# Side-chain changes in a minibinder against a Streptomyces STAS domain

Target, a STAS domain-containing protein from Streptomyces: MGTRIALSPGGRAATLTVDSDIDDRARPGIESAAARLPFTVRYLTLDLARVDFVDSSLLHVLRTVDLSVSGRGGLLRVRGLRPQPSRLLTLAADLWPEARWQAYAATAGSN

Starting design, a 67-residue minibinder: SEEEMSLYIELAIYAVKTGSDLEDVRAALKKIKKKNKDEVKELKKKLKNLFKDHPEYLKVLEEVFDN

Computed backbone of the complex, before any changes:
């Protein structure tokens, strides 16, 4: 499993750290980890700092995870975008400017 | 470039998997074609191979790339 969960002491924040490429093989594990988070988690960070390569599965993961967290009144942010994943999100934002792709790319791309 | 074309192929895959109907897919393919004007022939070839088992998407692809 290339996905790790860390909870804050109070259980209101969590970090999901992905340690693999994001493709169809990795996607179920990431989405399952997010689905198993305690409902008290209001602040989720998806840490992609170690992810070199993604396919369209990144977009599916972000959509599914964001819907889950937002549905409980929480917030998702992305931390750490390496060049290839960052470029995919930038191009996705260009195609679909009304979606949240630009927000993920802008927040995570800051150094 | 080949890296950027590969990313646009992934965006086309996403559009197909998440589109609620063929018009969503058509709109995405039009934008992708527009962004890859210098490589339209190679892009069409890759998308035809991607959609080879999906006759409904092949029809939309031909309509978009013929005009």
């Amino acid at each position: 499993m290339g996905t790790r969960i860390a909870l804050s002491p109070g259980g209101r924040a969590a970090t999901l750290t992905v340690d693999s490429d994001i493709d169809d093989r990795a996607r179920p594990g990431i989405e399952s980890a997010a689905a198993r988070l305690p409902f008290t988690v209001r602040y989720l960070t998806l840490d992609l700092a170690r992810v070199d390569f993604v396919d369209s599965s990144l977009l599916h993961v972000l959509r599914t995870v964001d819907l889950s967290v937002s549905g409980r009144g929480g917030l998702l942010r992305v931390r750490g975008l390496r060049p290839q994943p960052s470029r995919l999100l930038t191009l996705a934002a260009d195609l679909w400017p009304e979606a949240r792709w630009q927000a993920y790319a802008a927040t995570a791309g800051s150094n | 470039s080949e890296e950027e074309m590969s990313l646009y192929i992934e965006l086309a895959i996403y559009a197909v998997k998440t589109g609620s109907d063929l018009e969503d897919v058509r709109a995405a393919l039009k934008k992708i074609k527009k962004k890859n004007k210098d490589e339209v022939k190679e892009l069409k070839k890759k998308l035809k191979n991607l959609f080879k088992d999906h006759p409904e998407y092949l029809k939309v692809l031909e309509e978009v790339f013929d005009n």

The site is mostly helical. The target's Leu88, Leu91, Ala92, Leu95 and Trp96 form a hydrophobic patch, flanked by Gln84, Arg87 and Asp94. Next to it lie Asp55, Ser56, Leu59, His60 and Trp101. The binder lays helix 1 across both areas, while helix 2 meets the target around Asp94 and Leu95.

All structures are computed, and every statement about binding is inferred from them without measurement. Each trial is compared with the template, the best design up to that point.

## The hydrophobic patch and its rim

In trial 1, K35R is predicted to bind about as tightly as the starting design. Arginine keeps the salt bridge that the binder's Lys35, on helix 2, makes with the target's Asp94. Either positive side chain appears to suit this acidic edge, and the template stays as it is.

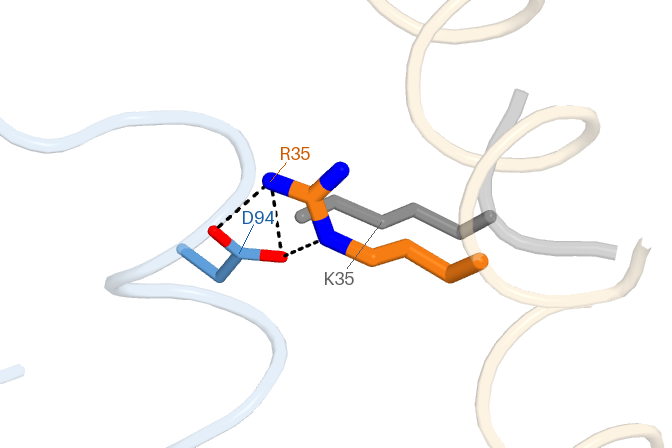
K35R near the target's Asp94, with the old side chain in gray, the new one in orange and target residues in blue. Throughout, dashed lines are the polar contacts of just the one model drawn; the text follows the consensus of the predictions, so the two can differ.

L11V, in trial 2, is predicted to bind much more weakly. The binder's Leu11 sits on helix 1, in the middle of the patch, against the target's Leu88, Leu91, Ala92, Leu95 and Trp96. The shorter valine no longer reaches Leu88 or Ala92. Hydrophobic character alone is probably insufficient without the length to fill this space.

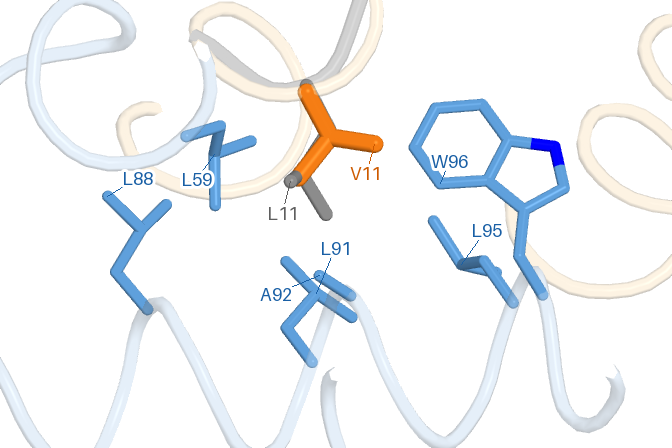
L11V among the target's Leu59, Leu88, Leu91, Ala92, Leu95 and Trp96.

Trial 3 tests L7R, which is also predicted to bind much more weakly. One turn before Leu11, the binder's Leu7 rests on the target's Gln84, Arg87, Leu88 and Leu91. The arginine variant cannot be placed reliably on the target, so its contacts are unknown. A positive charge is plausibly a poor match for leucines bordered by another arginine.

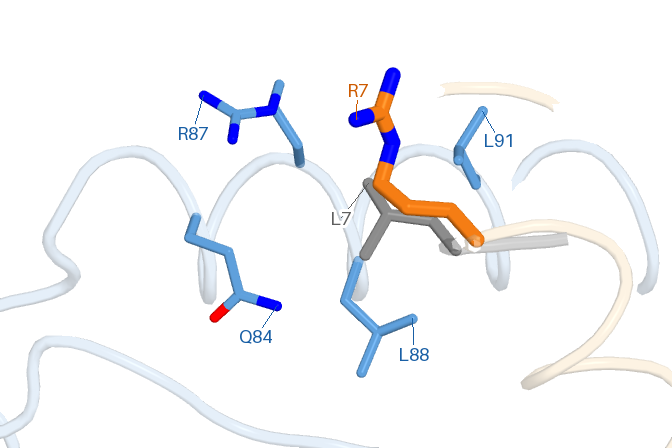
L7R beside the target's Gln84, Arg87, Leu88 and Leu91.

With A28S, trial 4 is predicted to bind more tightly. The binder's Ala28, on helix 2, only grazes the target's Trp96, whereas serine forms a hydrogen bond with it. Elsewhere, the binder's Lys17 gains a salt bridge to the target's Asp24, and the binder's Ala15 loses contact with Trp96. A small polar group may suit this margin of the patch. A28S enters the template.

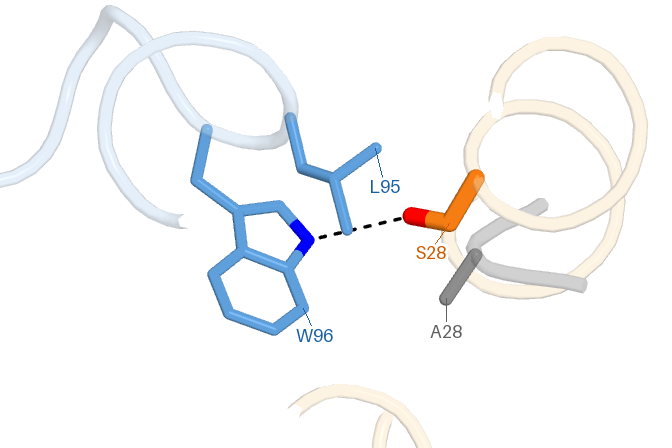
A28S next to the target's Leu95 and Trp96.

Y8E is predicted to bind much more weakly in trial 5. The template's Tyr8, on helix 1, covers the target's Leu91 and Leu95. With glutamate the binder shifts on the target, leaving the new side chain just brushing the target's His60, and the binder's Ile13, Lys17 and Lys31 each lose a contact. The ring likely helps seat the helix on a nonpolar surface that offers a carboxylate no partner.

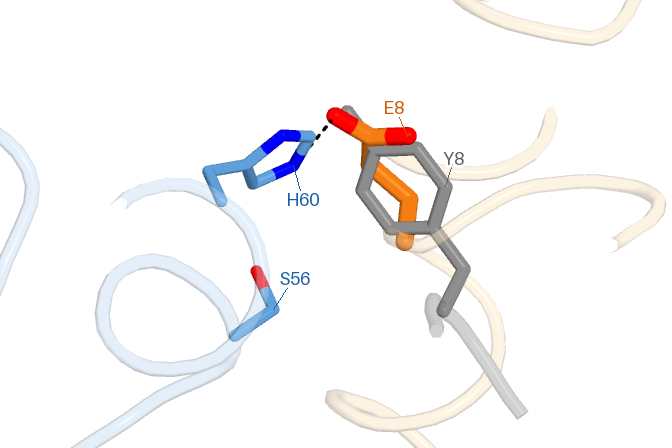
Y8E with the target's Ser56 and His60, the old binder laid onto the new pose.

## Helix 1 near the target's Ser56 and His60

Trial 6, I13Q, leaves predicted binding essentially unchanged. The binder's Ile13 lies against the target's Ser56, which glutamine hardly reaches, and the binder's Lys35 regains its salt bridge to the target's Asp94. The contact at position 13 seems peripheral, and the change is not kept.

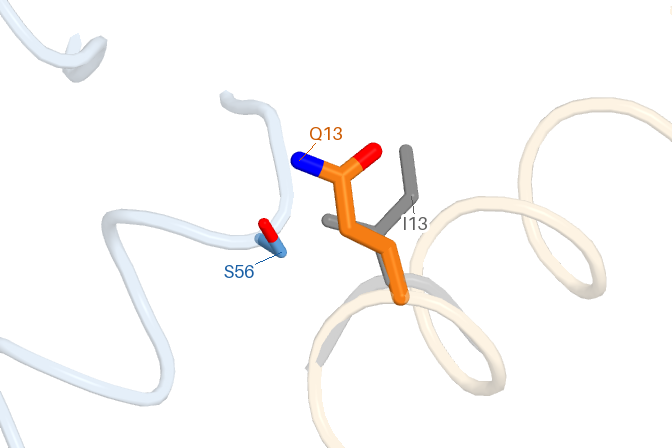
I13Q beside the target's Ser56.

In trial 7, Y14N is predicted to bind much more weakly. The binder's Tyr14 nestles among the target's Leu59, His60, Trp96 and Trp101, and the asparagine variant has no dependable modelled position on the target. A short polar amide presumably cannot replace a broad ring in this largely aromatic pocket.

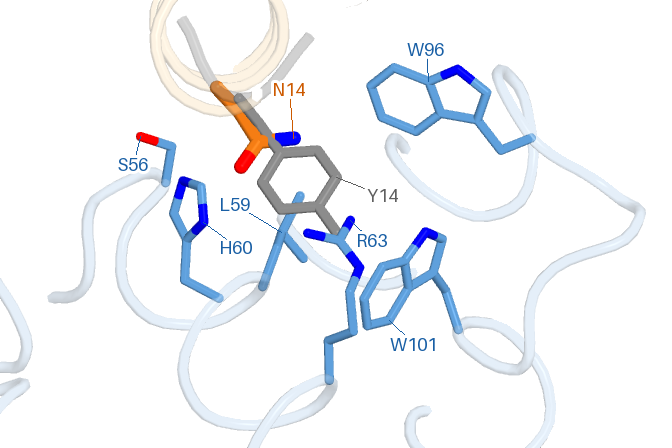
Y14N with the target's Ser56, Leu59, His60, Arg63, Trp96 and Trp101.

## Helix 2 and the edges of the site

S28N, in trial 8, is predicted to bind about as tightly as the template. Asparagine gives up the hydrogen bond from the binder's Ser28 to the target's Trp96 and leans on Leu95 instead. That particular bond therefore looks replaceable, and a modest polar side chain may serve through either contact. Serine stays.

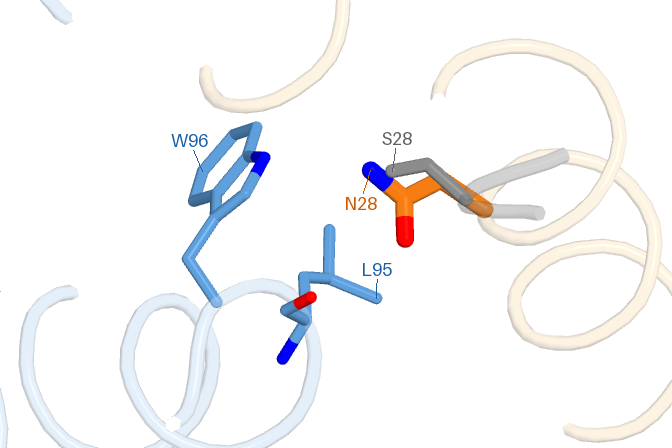
S28N near the target's Leu95 and Trp96.

Trial 9 introduces K35Y and is predicted to bind more weakly. The binder's Lys35 makes only glancing contact with the target's Asp94 in this template, while tyrosine both lies against it and forms a hydrogen bond. These added contacts do not explain the result. Since arginine is tolerated here, the loss of a positive charge near the aspartate may be responsible.

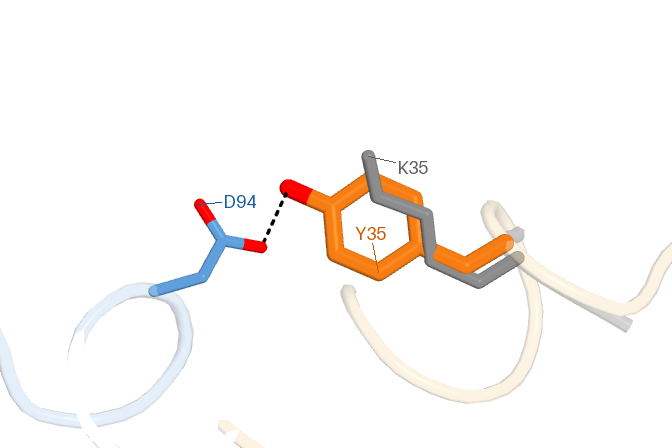
K35Y beside the target's Asp94.

E4F+I13M+K31L, in trial 10, is predicted to bind much more weakly. Phenylalanine replaces the salt bridge from the binder's Glu4 to the target's Arg87 with simple packing, although the binder's Glu3 now pairs with that arginine. Met13 loses the contact with the target's Ser56. Leu31 lies against the target's Asp94 and Leu95 but cannot make the hydrogen bonds that lysine donates to their backbone. Trading polar contacts for nonpolar ones may be costly, but no single change can be blamed.

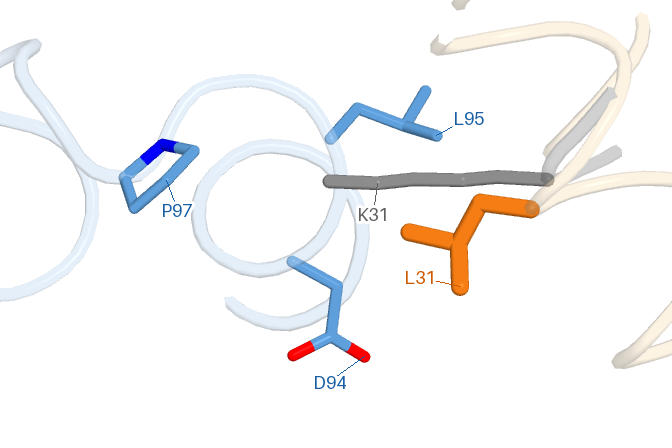
K31L with the target's Asp94, Leu95 and Pro97.

## Helix 1 and the binder's scaffold

In trial 11, K17D is predicted to bind more tightly. The binder's Lys17 rests on the target's His60 and forms a salt bridge with the target's Asp24. Aspartate gives up the bridge, keeps the packing and adds a hydrogen bond to His60. A short acceptor at the histidine seems more useful than an ion pair made by a long, flexible lysine. K17D is carried forward.

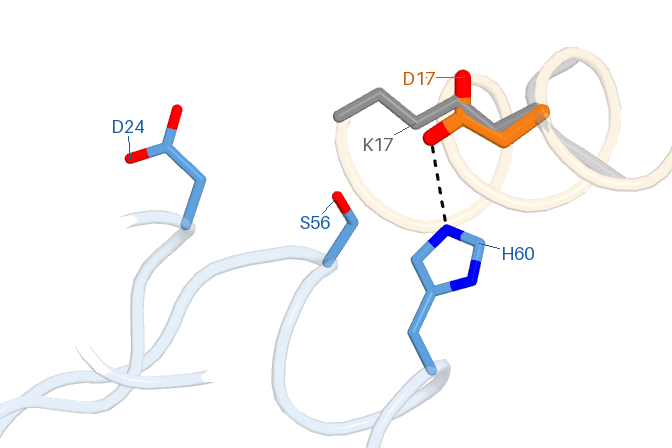
K17D with the target's Asp24, Ser56 and His60.

Predicted binding is about the same with L43I in trial 12. This position is on the binder's helix 3, where neither leucine nor isoleucine makes lasting contact with the target. The template keeps leucine.

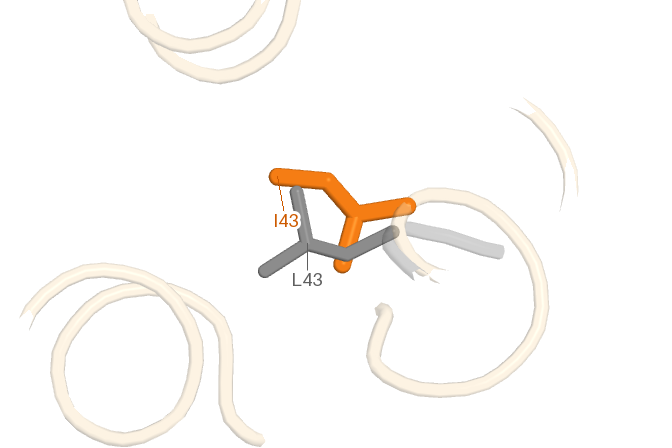
L43I, with no target residue close enough to be drawn.

Trial 13 combines E4T+E10Q+V60A and is predicted to bind more tightly. The binder's Thr4 makes a hydrogen bond to the target's Arg87 in place of a salt bridge. Gln10 keeps the glutamate's packing on the target's Asp55 and Ser56 and its hydrogen bond to the Ser56 backbone, but no longer holds a negative charge beside Asp55. The binder's position 60, on helix 4, stays off the interface. Relief of charge repulsion is a plausible explanation, though no change is tested alone. All three join the template.

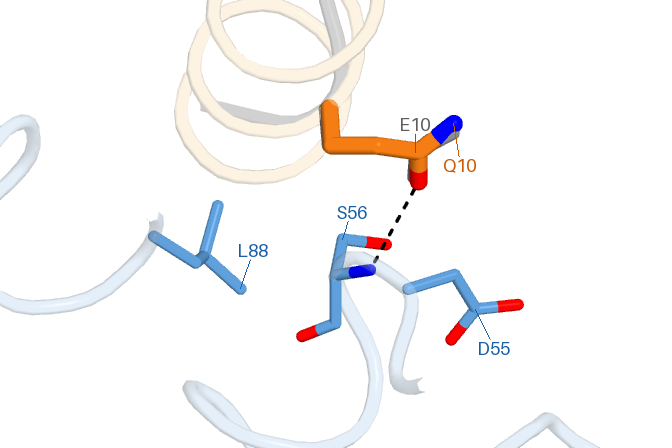
E10Q near the target's Asp55, Ser56 and Leu88.

E3D+T4D+S28Y is predicted to bind much more weakly in trial 14. Shortening the binder's Glu3 to aspartate removes its packing and salt bridge with the target's Arg87, while Asp4 takes up a bridge to that arginine and touches the target's Leu91. On helix 2, Tyr28 keeps serine's contact with the target's Leu95 but loses the hydrogen bond to Trp96. Asparagine loses that bond without penalty, so any harm from tyrosine more likely reflects its bulk. The three effects cannot be separated.

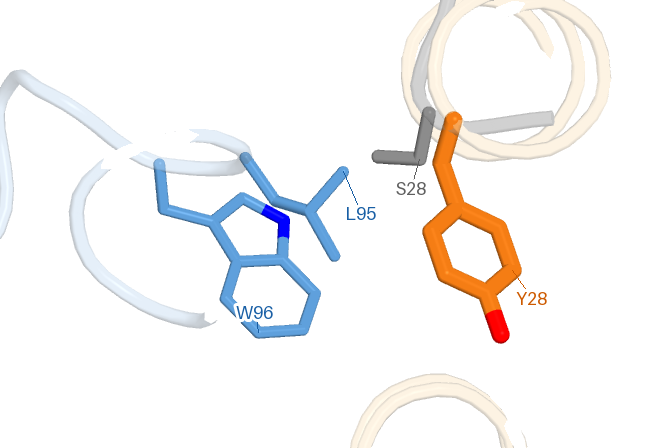
S28Y next to the target's Leu95 and Trp96.

With Y14V, trial 15 is predicted to bind much more weakly. The binder's Val14 still touches the target's Leu59, His60 and Trp96, and adds Ser56, but falls short of Trp101. Renewed contact between the binder's Ala15 and Trp96 does not compensate. Both a small polar and a small nonpolar replacement fare poorly, which suggests that the pocket needs the size and reach of the ring.

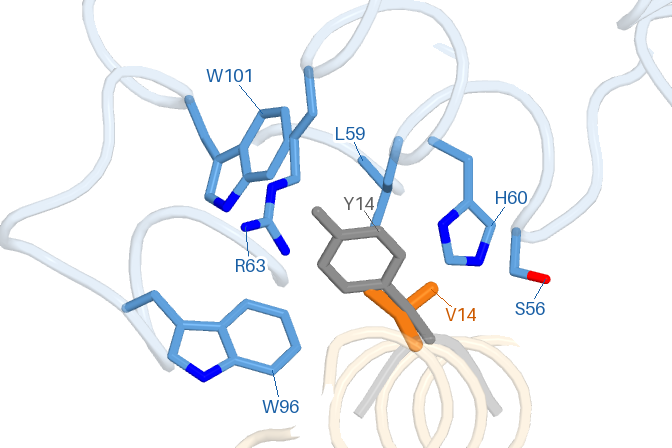
Y14V among the target's Ser56, Leu59, His60, Arg63, Trp96 and Trp101.

## Helix 2 near the target's Asp94 to Glu98

Trial 16, K31E, is predicted to bind about as tightly as the template. Glutamate loses the hydrogen bonds from the binder's Lys31 to the backbone of the target's Asp94 and Leu95, yet still lies against Leu95. Those bonds appear dispensable, so their loss alone is unlikely to explain trial 10. Lysine is retained.

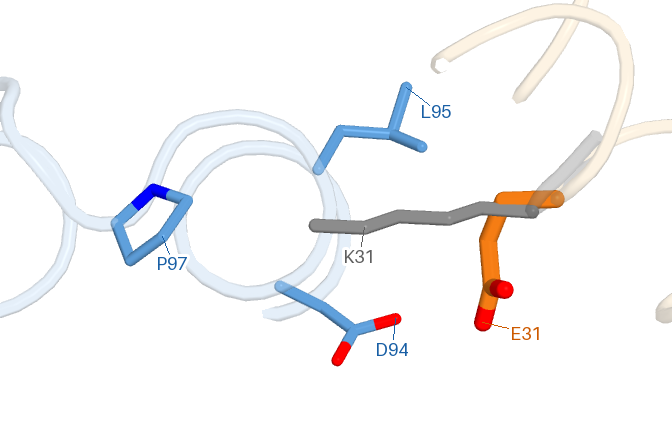
K31E with the target's Asp94, Leu95 and Pro97.

D24K makes no appreciable difference to predicted binding in trial 17. The binder's Asp24 has no persistent target contact, whereas lysine reaches the target's Glu98 to form a salt bridge. An ion pair at the rim may gain little over contact with water, and the change is not adopted.

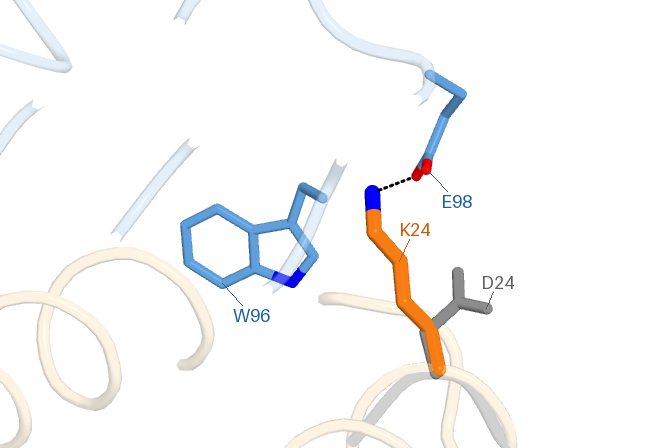
D24K near the target's Trp96 and Glu98.

## The faces and flanks of the binding helices

In trial 18, L7I+D17E+I32S is predicted to bind much more weakly. The binder's Ile7 meets the same target residues as leucine: Arg87, Leu88 and Leu91. Glu17 keeps the hydrogen bond to the target's His60 but loses the packing, and Ser32 gives up isoleucine's contact with the target's Leu95. Elsewhere in the binder, Tyr8 leaves Leu95, Ile13 leaves Ser56 and Ser28 loses its bond to Trp96, while Ala15 gains contact with that tryptophan. Thinner coverage of Leu95 may contribute, but the cause is not isolated.

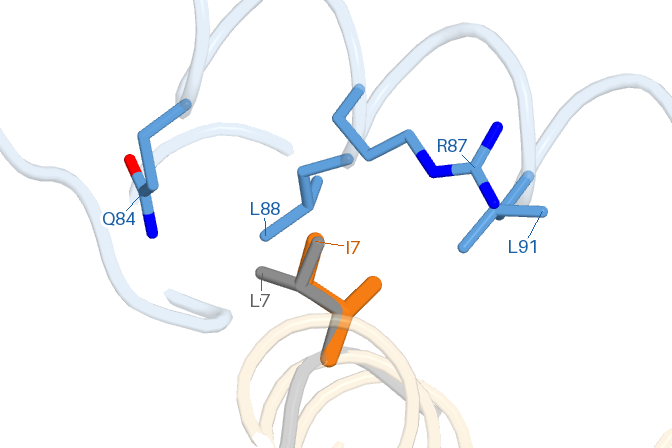
L7I beside the target's Gln84, Arg87, Leu88 and Leu91.

S6A, in trial 19, is predicted to bind with much the same strength as the template. Although the binder's position 6 is on helix 1, neither serine nor alanine engages the target consistently. Serine remains.

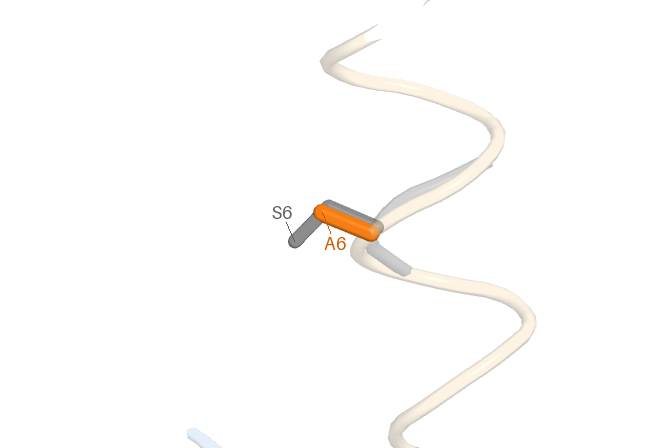
S6A, with no target residue near enough to be shown.

## The resulting design and what the target favors

The best design is the one from trial 13, carrying E4T+E10Q+K17D+A28S+V60A. It is predicted to bind much more tightly than the starting design, and its interface is modelled with confidence.

Final sequence: SEETMSLYIQLAIYAVDTGSDLEDVRASLKKIKKKNKDEVKELKKKLKNLFKDHPEYLKALEEVFDN

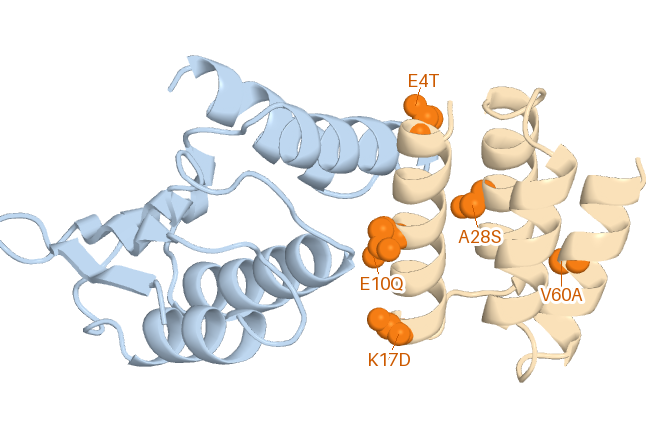
The whole final complex, with the target in pale blue, the binder in pale orange and side chains that differ from the start as orange spheres.

The predictions favor a binder whose helix 1 presents large nonpolar side chains at positions 7, 8, 11 and 14. Leu7 and Leu11 fill the patch around the target's Leu88 and Leu91, Tyr8 covers Leu91 and Leu95, and Tyr14 reaches into the pocket formed by Leu59, His60, Trp96 and Trp101. The binder's Ile32 adds cover over Leu95, though its contribution is not tested alone.

Around this core, the predictions favor compact polar groups on the binder: aspartate at 17 for the target's His60, and serine or asparagine at 28 near Leu95 and Trp96. A neutral glutamine at 10 beside the target's Asp55 and threonine at 4 beside Arg87 are supported only as part of a combined change. Lysine or arginine suits position 35, near the target's Asp94, while the binder's positions 6, 13, 24, 31 and 43 tolerate the single changes tried.

The models argue against charge at the binder's positions 7 and 8, smaller side chains at 11 and 14, and tyrosine at 35. An extra salt bridge or hydrogen bond at the rim does not by itself make predicted binding tighter.